# Side-chain replacements in a minibinder against a flavodoxin-like protein

The target was a flavodoxin-like domain-containing protein from Sar.

Target sequence: MTTRIAIIYYSTYGRVAKMAEAVREGAARVPGVRAEIFQLLKDVDGVLLGIPTRFGSMPAQMKAFMDQCGGLWKAGALTGKPAGMFVSTGGLGSGQETTQLTATTFLAHMGMTFVPLGYRTPLLGSTDEVHGGGPWGAGTIAIAGTDGPTQLELDIARVQGESFAEIAKKLAA

Starting minibinder: SNPDIEYIYLQLFTDSNGDLWAAVYYPDDDGKADYAYKIILTDDGEEMKTEEHDPADYEEILNQ

Co-folded model of the target and the binder:
């Protein structure tokens, strides 16, 4: 039996996309048959949200997508299914926690089970370099002059992806 | 790698007109979108209304 996880993200500069790739490490086969978004999301066993921060919250584009999930809500399609988050900001203290915290309101209204990263890896406690991430989820800080997340941030994201997938698999059983 | 786990990407993007798009990726080596949809925003969002487009057209949308 295959456990299916949707990674839903907004990305214009590729940083969240690179985080999404790290979260997926250990990738599954291409499933092949589900084309329509409503049916795709109705059939997943878990959701990971990749959120670039805008003023301490999600971007309007992510919220607009969430506003179109009324049918999933009415059908109870995601009720009891695990959800996690990963995030990007433009600087230190610039909203990684607040963006993830406020996004949990969507999880609650959809009846989903929030799965935090927690302290599953000692990498979160590193002080050897500036990095994103916390117990809510993996994160990256967009540092001027860099092309993407640091290796430390990608390693934390891999831990999140692996642990989330293990939990989603257990809940889907 | 875990053969019991499948990932599906849903990449959200807005074009130069402000329209919301979603590209569906079933991860593989070619990195191409498998499906592309314009999401039609409605007042109640009760039905997720979409217009399906050729995935090749999605790359043009990204460059607008």
């Amino acid at each position: 039996m295959t456990t299916r996880i949707a990674i839903i993200y907004y990305s214009t500069y590729g940083r969240v996309a690179k985080m999404a790739e790290a979260v997926r490490e250990g990738a599954a086969r291409v499933p092949g048959v589900r084309a329509e978004i409503f049916q795709l999301l109705k059939d997943v066993d878990g959701v990971l949200l990749g959120i670039p921060t805008r003023f301490g919250s999600m971007p309007a584009q992510m919220k607009a997508f969430m506003d179109q999930c009324g049918g999933l809500w009415k059908a109870g399609a995601l009720t009891g299914k695990p959800a996690g988050m990963f995030v990007s900001t433009g600087g230190l203290g610039s909203g990684q926690e607040t963006t993830q915290l406020t996004a949990t309101t969507f999880l609650a209204h959809m009846g989903m089970t929030f799965v935090p990263l927690g302290y599953r890896t000692p990498l979160l406690g590193s002080t050897d370099e500036v990095h994103g991430g916390g117990p809510w989820g993996a994160g990256t800080i967009a540092i001027a002059g860099t092309d993407g997340p640091t290796q430390l941030e990608l390693d934390i994201a891999r831990v999140q992806g692996e642990s989330f997938a293990e939990i989603a698999k257990k809940l889907a059983a | 790698s875990n053969p019991d786990i499948e990932y599906i990407y849903l990449q959200l993007f807005t074009d130069s007109n402000g329209d919301l798009w979603a590209a569906v990726y079933y991860p593989d080596d070619d990195g191409k979108a498998d499906y592309a949809y314009k999401i039609i925003l409605t007042d109640d969002g009760e039905e997720m209304k979409t217009e399906e487009h050729d995935p090749a057209d999605y790359e043009e949308i990204l460059n607008q």

Every structure and effect described here was predicted, and none rests on a binding measurement.

## The first strand and its surroundings

The L10D mutant was predicted to bind far worse than the starting design, which served as the initial baseline. Binder Leu10, in the first strand, had formed backbone hydrogen bonds with target Ile7 and Tyr9 while its side chain lay against target Ile8, Ile37 and Phe65. The mutant could not be placed reliably, probably because burying a carboxylate among these nonpolar residues is costly.

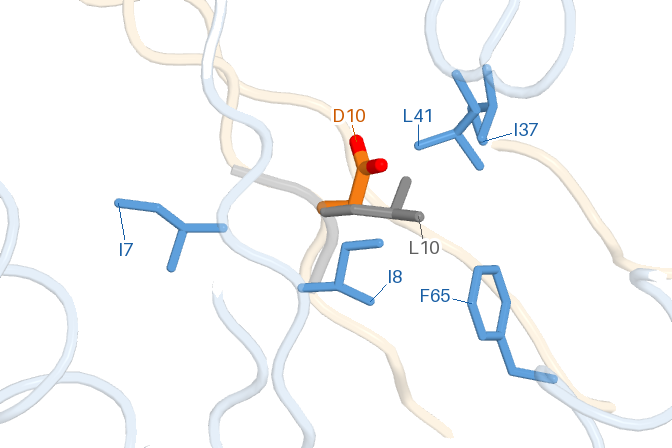
L10D, with the old side chain in gray, the new one in orange and target Ile7, Ile8, Ile37, Leu41 and Phe65 in blue. The close-ups each come from a single predicted structure, whose polar contacts are dashed; the description keeps to bonds found in a majority of the models.

P27E was predicted to be harmless, but offered no gain and was not kept. The binder's loop proline had rested against target Arg24, and glutamate formed a salt bridge there instead. Losses elsewhere, including the hydrogen bond from binder Tyr9 to the backbone of target Ala20, may have offset the new pairing.

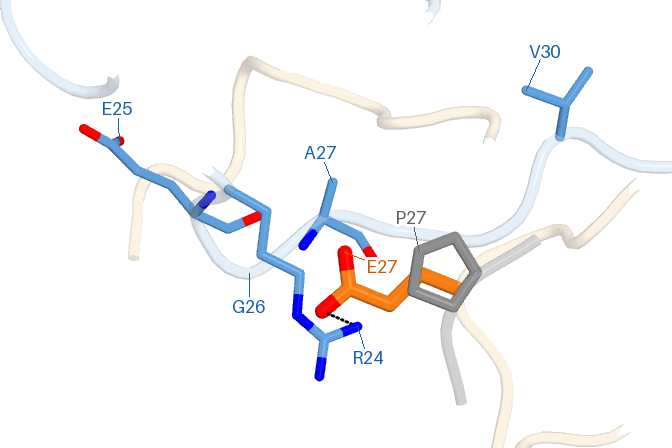
P27E beside target Arg24, Glu25 and Val30.

F13I+Y35R scored about level with the baseline. Like the phenylalanine before it, binder Ile13 only grazed the target. In the third strand, binder Arg35 preserved the contact with target Arg34, bringing like charges together without an evident net penalty.

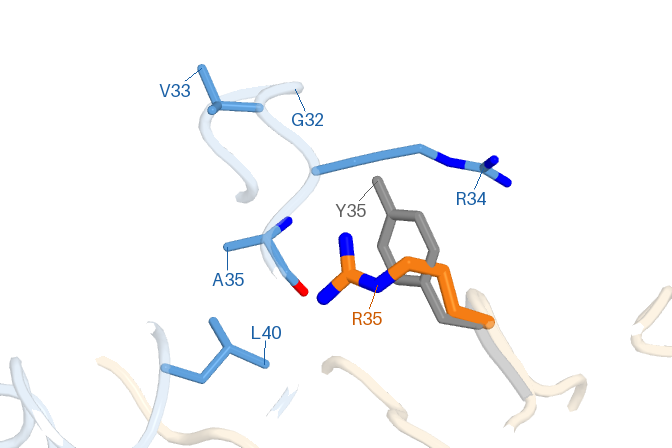
Y35R near target Val33, Arg34 and Ala35.

L10Q was predicted to diminish binding. Glutamine retained the backbone hydrogen bonds and the packing against target Ile8 and Ile37, but both it and binder Ile39 lost contact with target Phe65. Together with L10D, this suggested that the site needed a nonpolar side chain, since even a neutral amide served poorly.

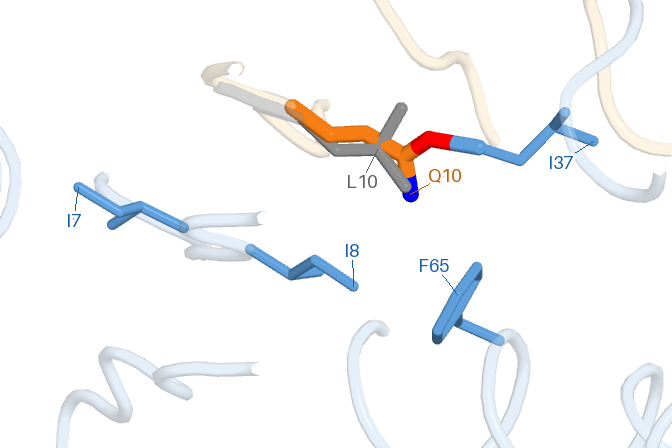
L10Q among target Ile7, Ile8, Ile37 and Phe65.

The Y26R+T50A mutant was computed to be neutral. Binder Tyr26, in a loop, had touched target Val30 and Pro31, whereas arginine reached only Val30. Position 50, in the binder's fourth strand, stayed at the fringe of target Ile37. Neither original side chain appeared essential.

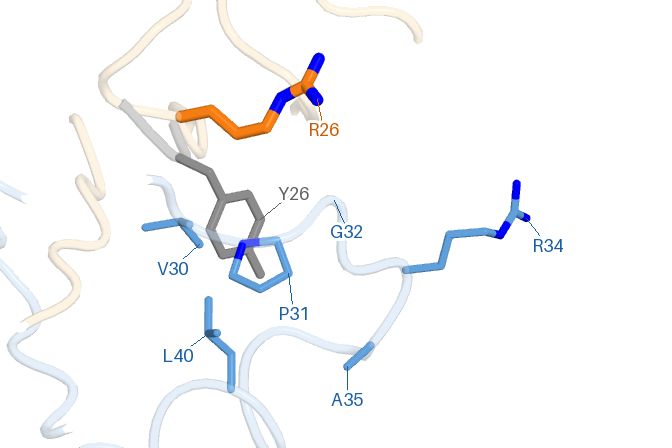
Y26R alongside target Val30, Pro31 and Arg34.

Q11D left predicted binding about unchanged. Aspartate lay against target Tyr9 as the binder's glutamine had. Neighboring side chains in a strand point in opposite directions, which may explain why position 11 accepted a charge that position 10 did not.

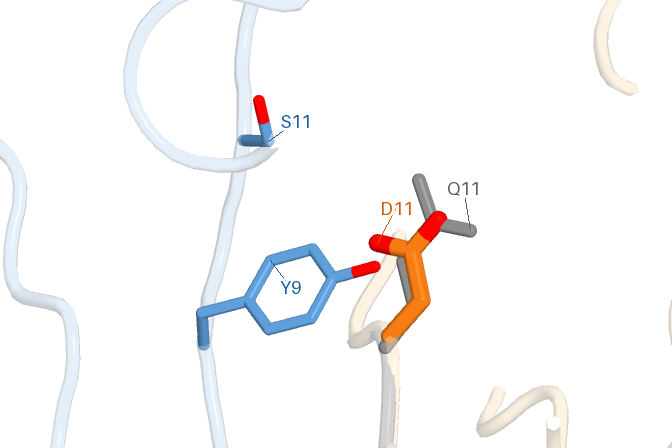
Q11D next to target Tyr9 and Ser11.

L12W+D28W was computed to be unfavorable. Binder Leu12 had nestled among target Ile8, Tyr9, Tyr10, Met62 and Phe65. Tryptophan kept the backbone bond to target Tyr9 but packed only against Ile8 and Phe65, while binder Leu10, Leu20 and Ile39 all lost Phe65. The large ring may have disturbed this cluster, outweighing the new loop contacts of binder Trp28 with target Ala28, Arg29 and Val30, although the replacements were not tested separately.

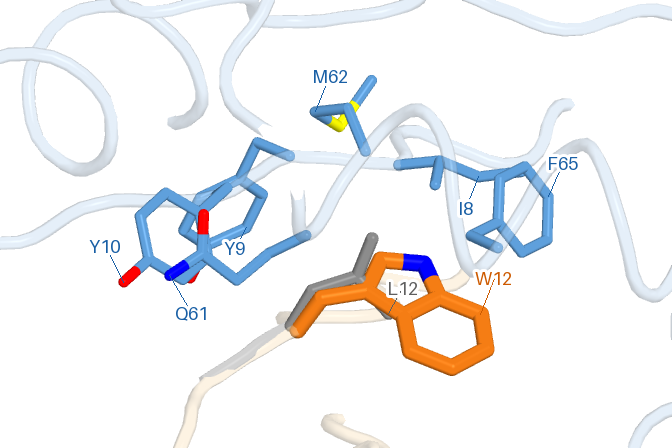
L12W among target Ile8, Tyr10, Met62 and Phe65.

E6S+I39N scored below the baseline. Binder Ser6 maintained the strand's backbone pairing but gave up the glutamate's salt bridge to target Arg4. In the third strand, binder Asn39 scarcely reached target Phe65, which isoleucine had covered, and binder Thr42 lost its hydrogen bonds to target Gln68. Either replacement could have been responsible.

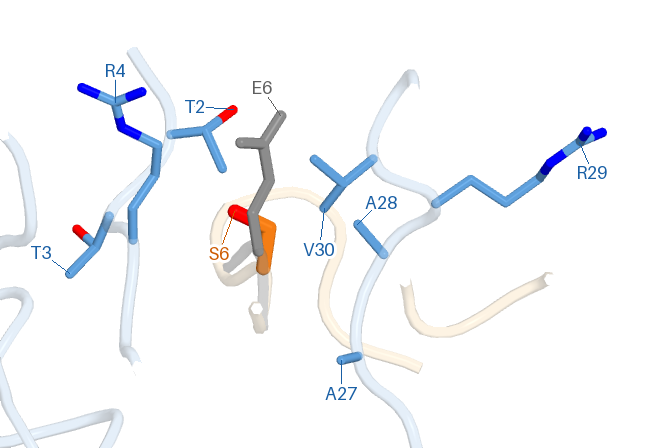
E6S near target Thr2, Thr3, Arg4 and Val30.

F13M was predicted to be harmless and no more. Methionine only brushed target Tyr10 and Ser11, much as isoleucine had, so binder position 13 seemed to contribute little despite lying in the first strand.

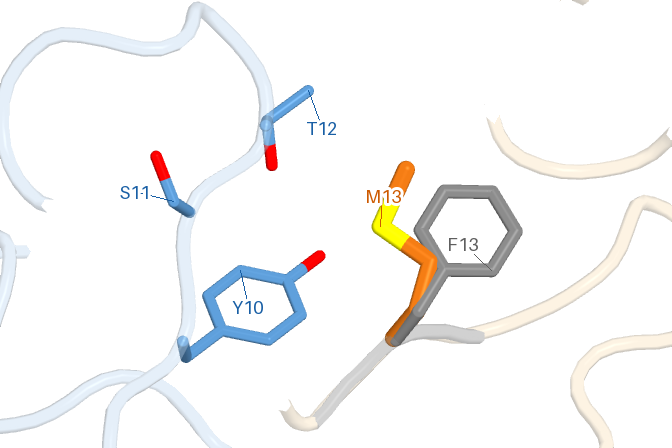
F13M beside target Tyr10, Ser11 and Thr12.

## The loops and the nonpolar patch

D29S was predicted to boost binding and became the new baseline. Neither aspartate nor serine made a persistent target contact from this binder loop. Elsewhere, binder Leu10, Leu20 and Ile39 gained contacts with target Leu41, Gln61 and Gln68, respectively, while other packing was lost. The contacts did not clearly explain the improvement.

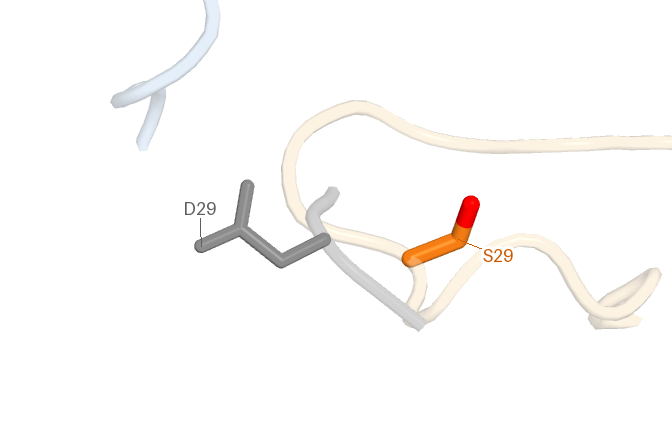
D29S, with the old binder laid onto the new pose and no target residue close enough to be drawn.

L12Y+G45R scored far below this baseline. Binder Tyr12 kept its backbone bond but no longer packed against target Tyr9 or Met62, echoing the tryptophan mutant. Binder Gly45 had hydrogen bonded to the backbones of target Gly70 and Gly71, and arginine lost those bonds. Glycine permits close approaches and backbone angles that other residues resist, so both replacements plausibly contributed.

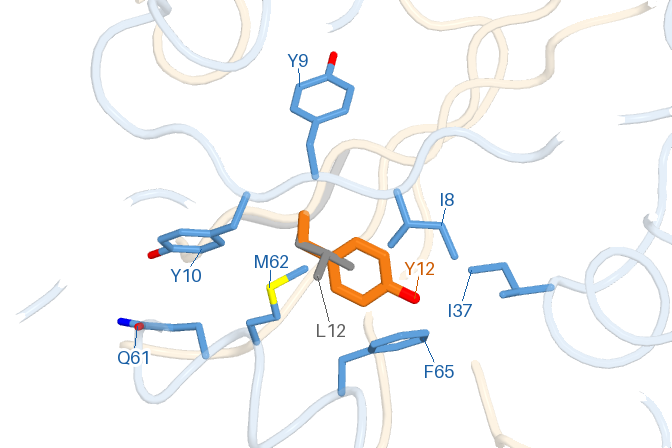
L12Y surrounded by target Ile8, Tyr9, Tyr10, Met62 and Phe65.

Q11F was predicted to be harmful. Phenylalanine still met target Tyr9 and also reached Ser11, while binder Pro27 lost contact with target Arg29. The local contacts offered no clear cause, though the earlier tolerance of aspartate hinted that this position preferred a smaller or more polar residue.

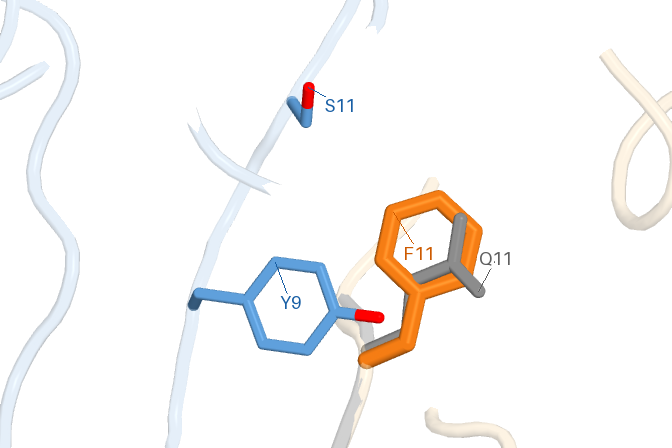
Q11F against target Tyr9 and Ser11.

For P3D+M48F, predicted binding was about the same as the baseline's. Binder Asp3 only skimmed target Ala28. In the loop at binder position 48, phenylalanine reproduced methionine's contacts with target Ile37, Phe38, Leu41, Phe65, Gln68 and Cys69, suggesting that this largely nonpolar surface accepted either a flexible chain or a ring.

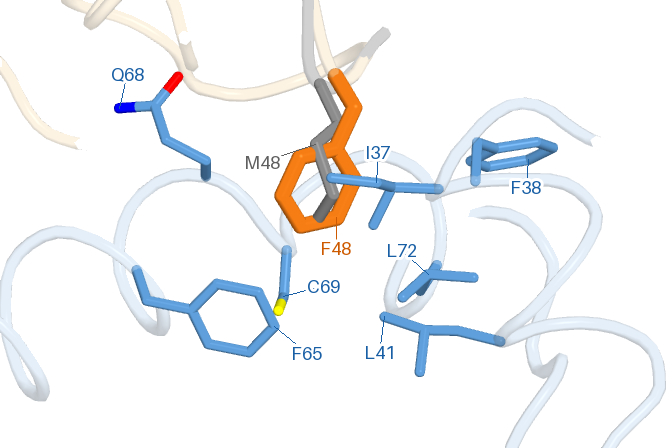
M48F among target Ile37, Phe38, Leu41, Phe65, Gln68 and Cys69.

## The amino terminus and the paired strand

Y7F was computed to be neither favorable nor unfavorable. Removing the hydroxyl from binder Tyr7 eliminated a hydrogen bond to the backbone of target Gly161, but the ring stayed against target Ile5, Ile7 and Arg24 and added Ala27. The hydroxyl therefore seemed dispensable.

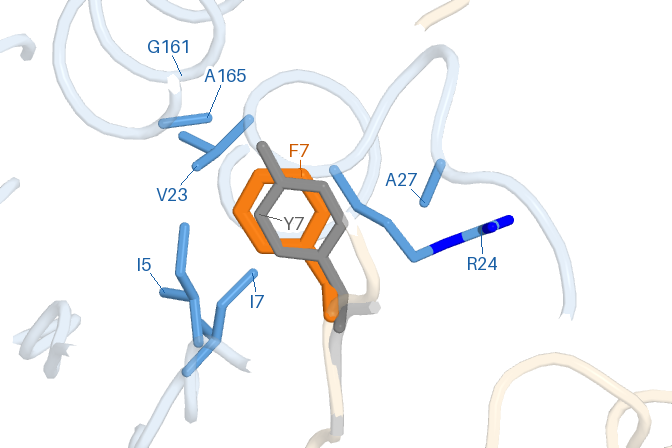
Y7F with target Ile5, Ile7, Arg24, Ala27 and Gly161.

The N2M+I5Y mutant was predicted to bind better, and both replacements joined D29S in the baseline. Binder Met2 made no lasting contact in this model. At the start of the first strand, binder Tyr5 retained isoleucine's contacts with target Thr3 and Ala165, exchanged Lys169 for Ala27, and formed a backbone hydrogen bond with Ala28. Binder Tyr7 also gained packing against target Val23 and Leu48. Closer engagement of the target loop around Ala27 was a plausible cause, but neither replacement was tested alone.

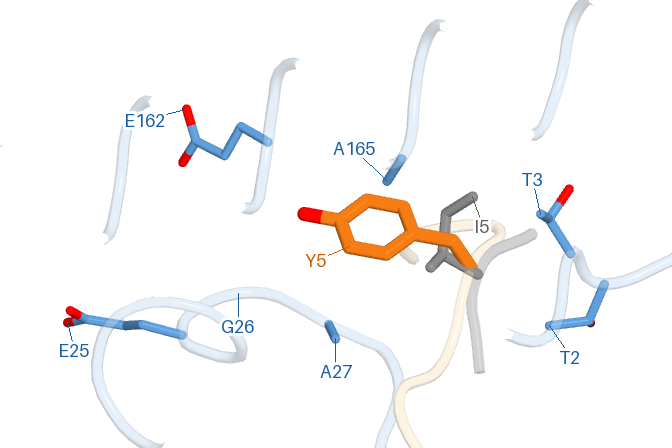
I5Y near target Thr3, Gly26, Ala27 and Ala165.

Y9F+L12A was predicted to diminish binding greatly, and no dependable bound structure emerged. Phenylalanine lacked the hydroxyl with which binder Tyr9 could hydrogen bond to target Arg24, and alanine removed most of the side chain that binder Leu12 had placed against target Met62 and Phe65. A gap in that nonpolar cluster was a reasonable explanation, though the two effects could not be separated.

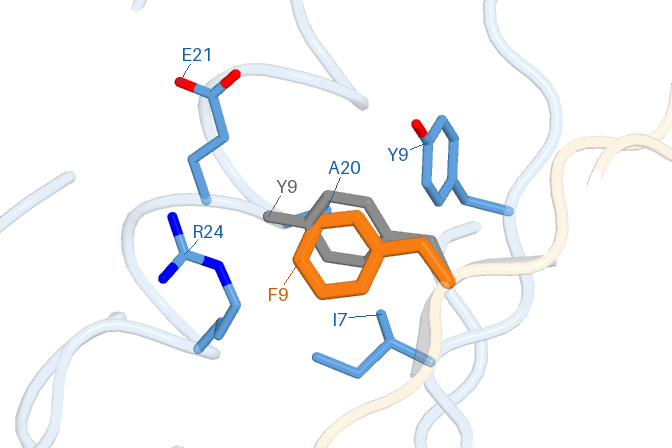
Y9F beside target Ile7, Tyr9, Ala20 and Arg24.

Y5W+E46D was computed to be unfavorable. Binder Trp5 kept the backbone bond to target Ala28 but traded Ala27 for the helix residues Glu162 and Glu166, and binder Pro3 lost its hold on target Ala27 and Ala28. The shorter binder Asp46 preserved the salt bridge with target Lys74 but lost the backbone bond to Gly71. The penalty could have arisen at either site.

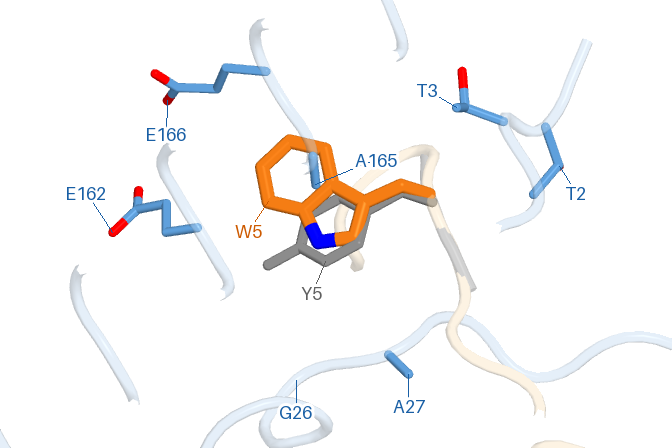
Y5W among target Thr3, Ala27, Glu162, Ala165 and Glu166.

I8V scored on a par with the baseline and was not adopted. Binder Val8 maintained the backbone bonds to target Ile5 and Ile7, still reached Leu40, and also touched Arg4. Both side chains are β-branched and suit a strand, so the extra carbon of isoleucine apparently mattered little.

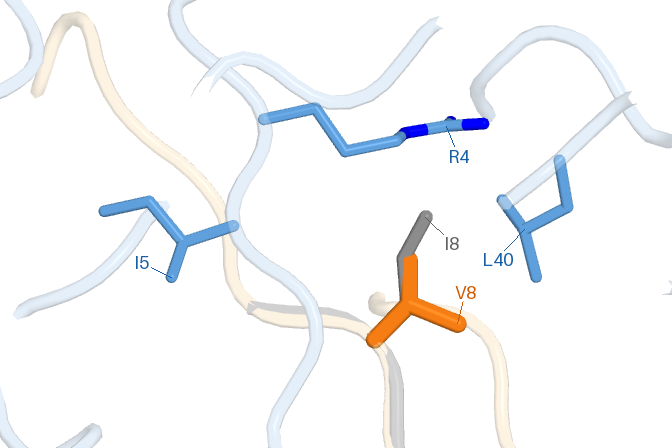
I8V next to target Arg4, Ile5 and Leu40.

Y9L was predicted to be helpful and was retained. Binder Leu9 kept the packing against target Ile7, Tyr9 and Arg24, while giving up contact with Ala20 and the hydrogen bond to Arg24. Binder Tyr5 gained a hydrogen bond to the backbone of target Gly26, and the backbone of binder Tyr7 gained one to target Arg24. The smaller side chain may have let these neighbors settle more closely. Because the hydroxyl proved unnecessary here, L12A became the likelier cause of the large loss with Y9F+L12A.

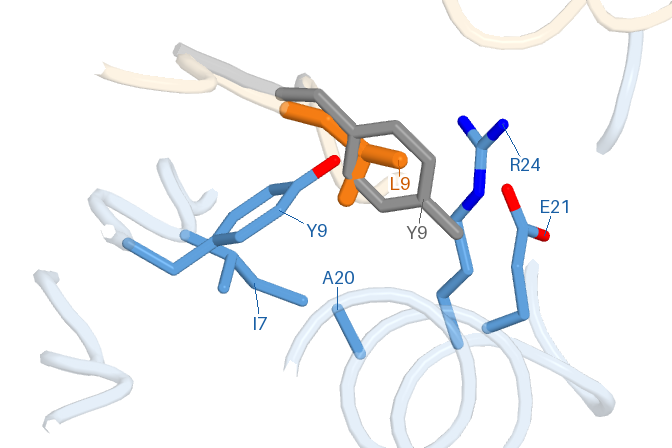
Y9L with target Ile7, Tyr9, Ala20 and Arg24.

## The interface as a whole

The best design overall carried N2M+I5Y+Y9L+D29S. It was predicted to bind far better than the starting design, and its interface was modelled with confidence.

Final sequence: SMPDYEYILLQLFTDSNGDLWAAVYYPDSDGKADYAYKIILTDDGEEMKTEEHDPADYEEILNQ

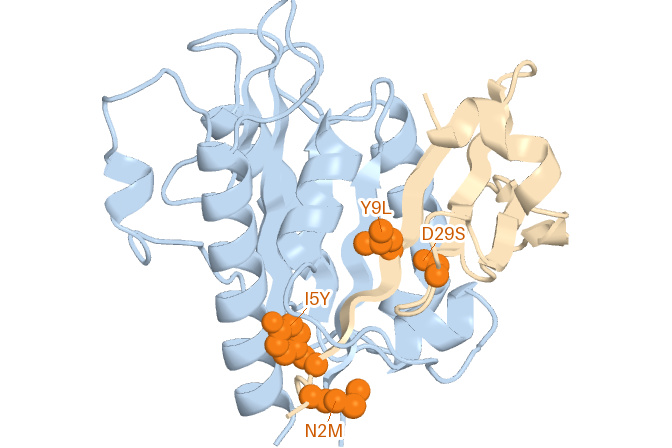
The whole final complex, with the target in pale blue, the binder in pale orange and the side chains that differ from the start as orange spheres.

The predictions favored a binder whose residues 4 to 12 paired, backbone to backbone, with the target strand from Thr3 to Tyr9. Leucine was the preferred residue tested at binder positions 10 and 12, facing the nonpolar patch around target Ile8, Ile37 and Phe65, with support from binder Ile39 and either methionine or phenylalanine at 48. Along the strand's other face, the models favored leucine at 9 and tyrosine at 5, the latter introduced together with Met2, and accepted tyrosine or phenylalanine at 7. At the margins, the best design retained the salt bridges from binder Glu6 to target Arg4 and from binder Glu46 to target Lys74, along with Gly45 in the binder loop. Serine was preferred to aspartate at binder position 29, for no evident structural reason.

The predictions argued most directly against a charged or polar residue at binder position 10 and against phenylalanine at 11. Less certainly, because the evidence came from double mutants, they disfavored aromatic rings or alanine at 12, tryptophan at 5, asparagine at 39, arginine at 45, and shortening the glutamates at 6 and 46.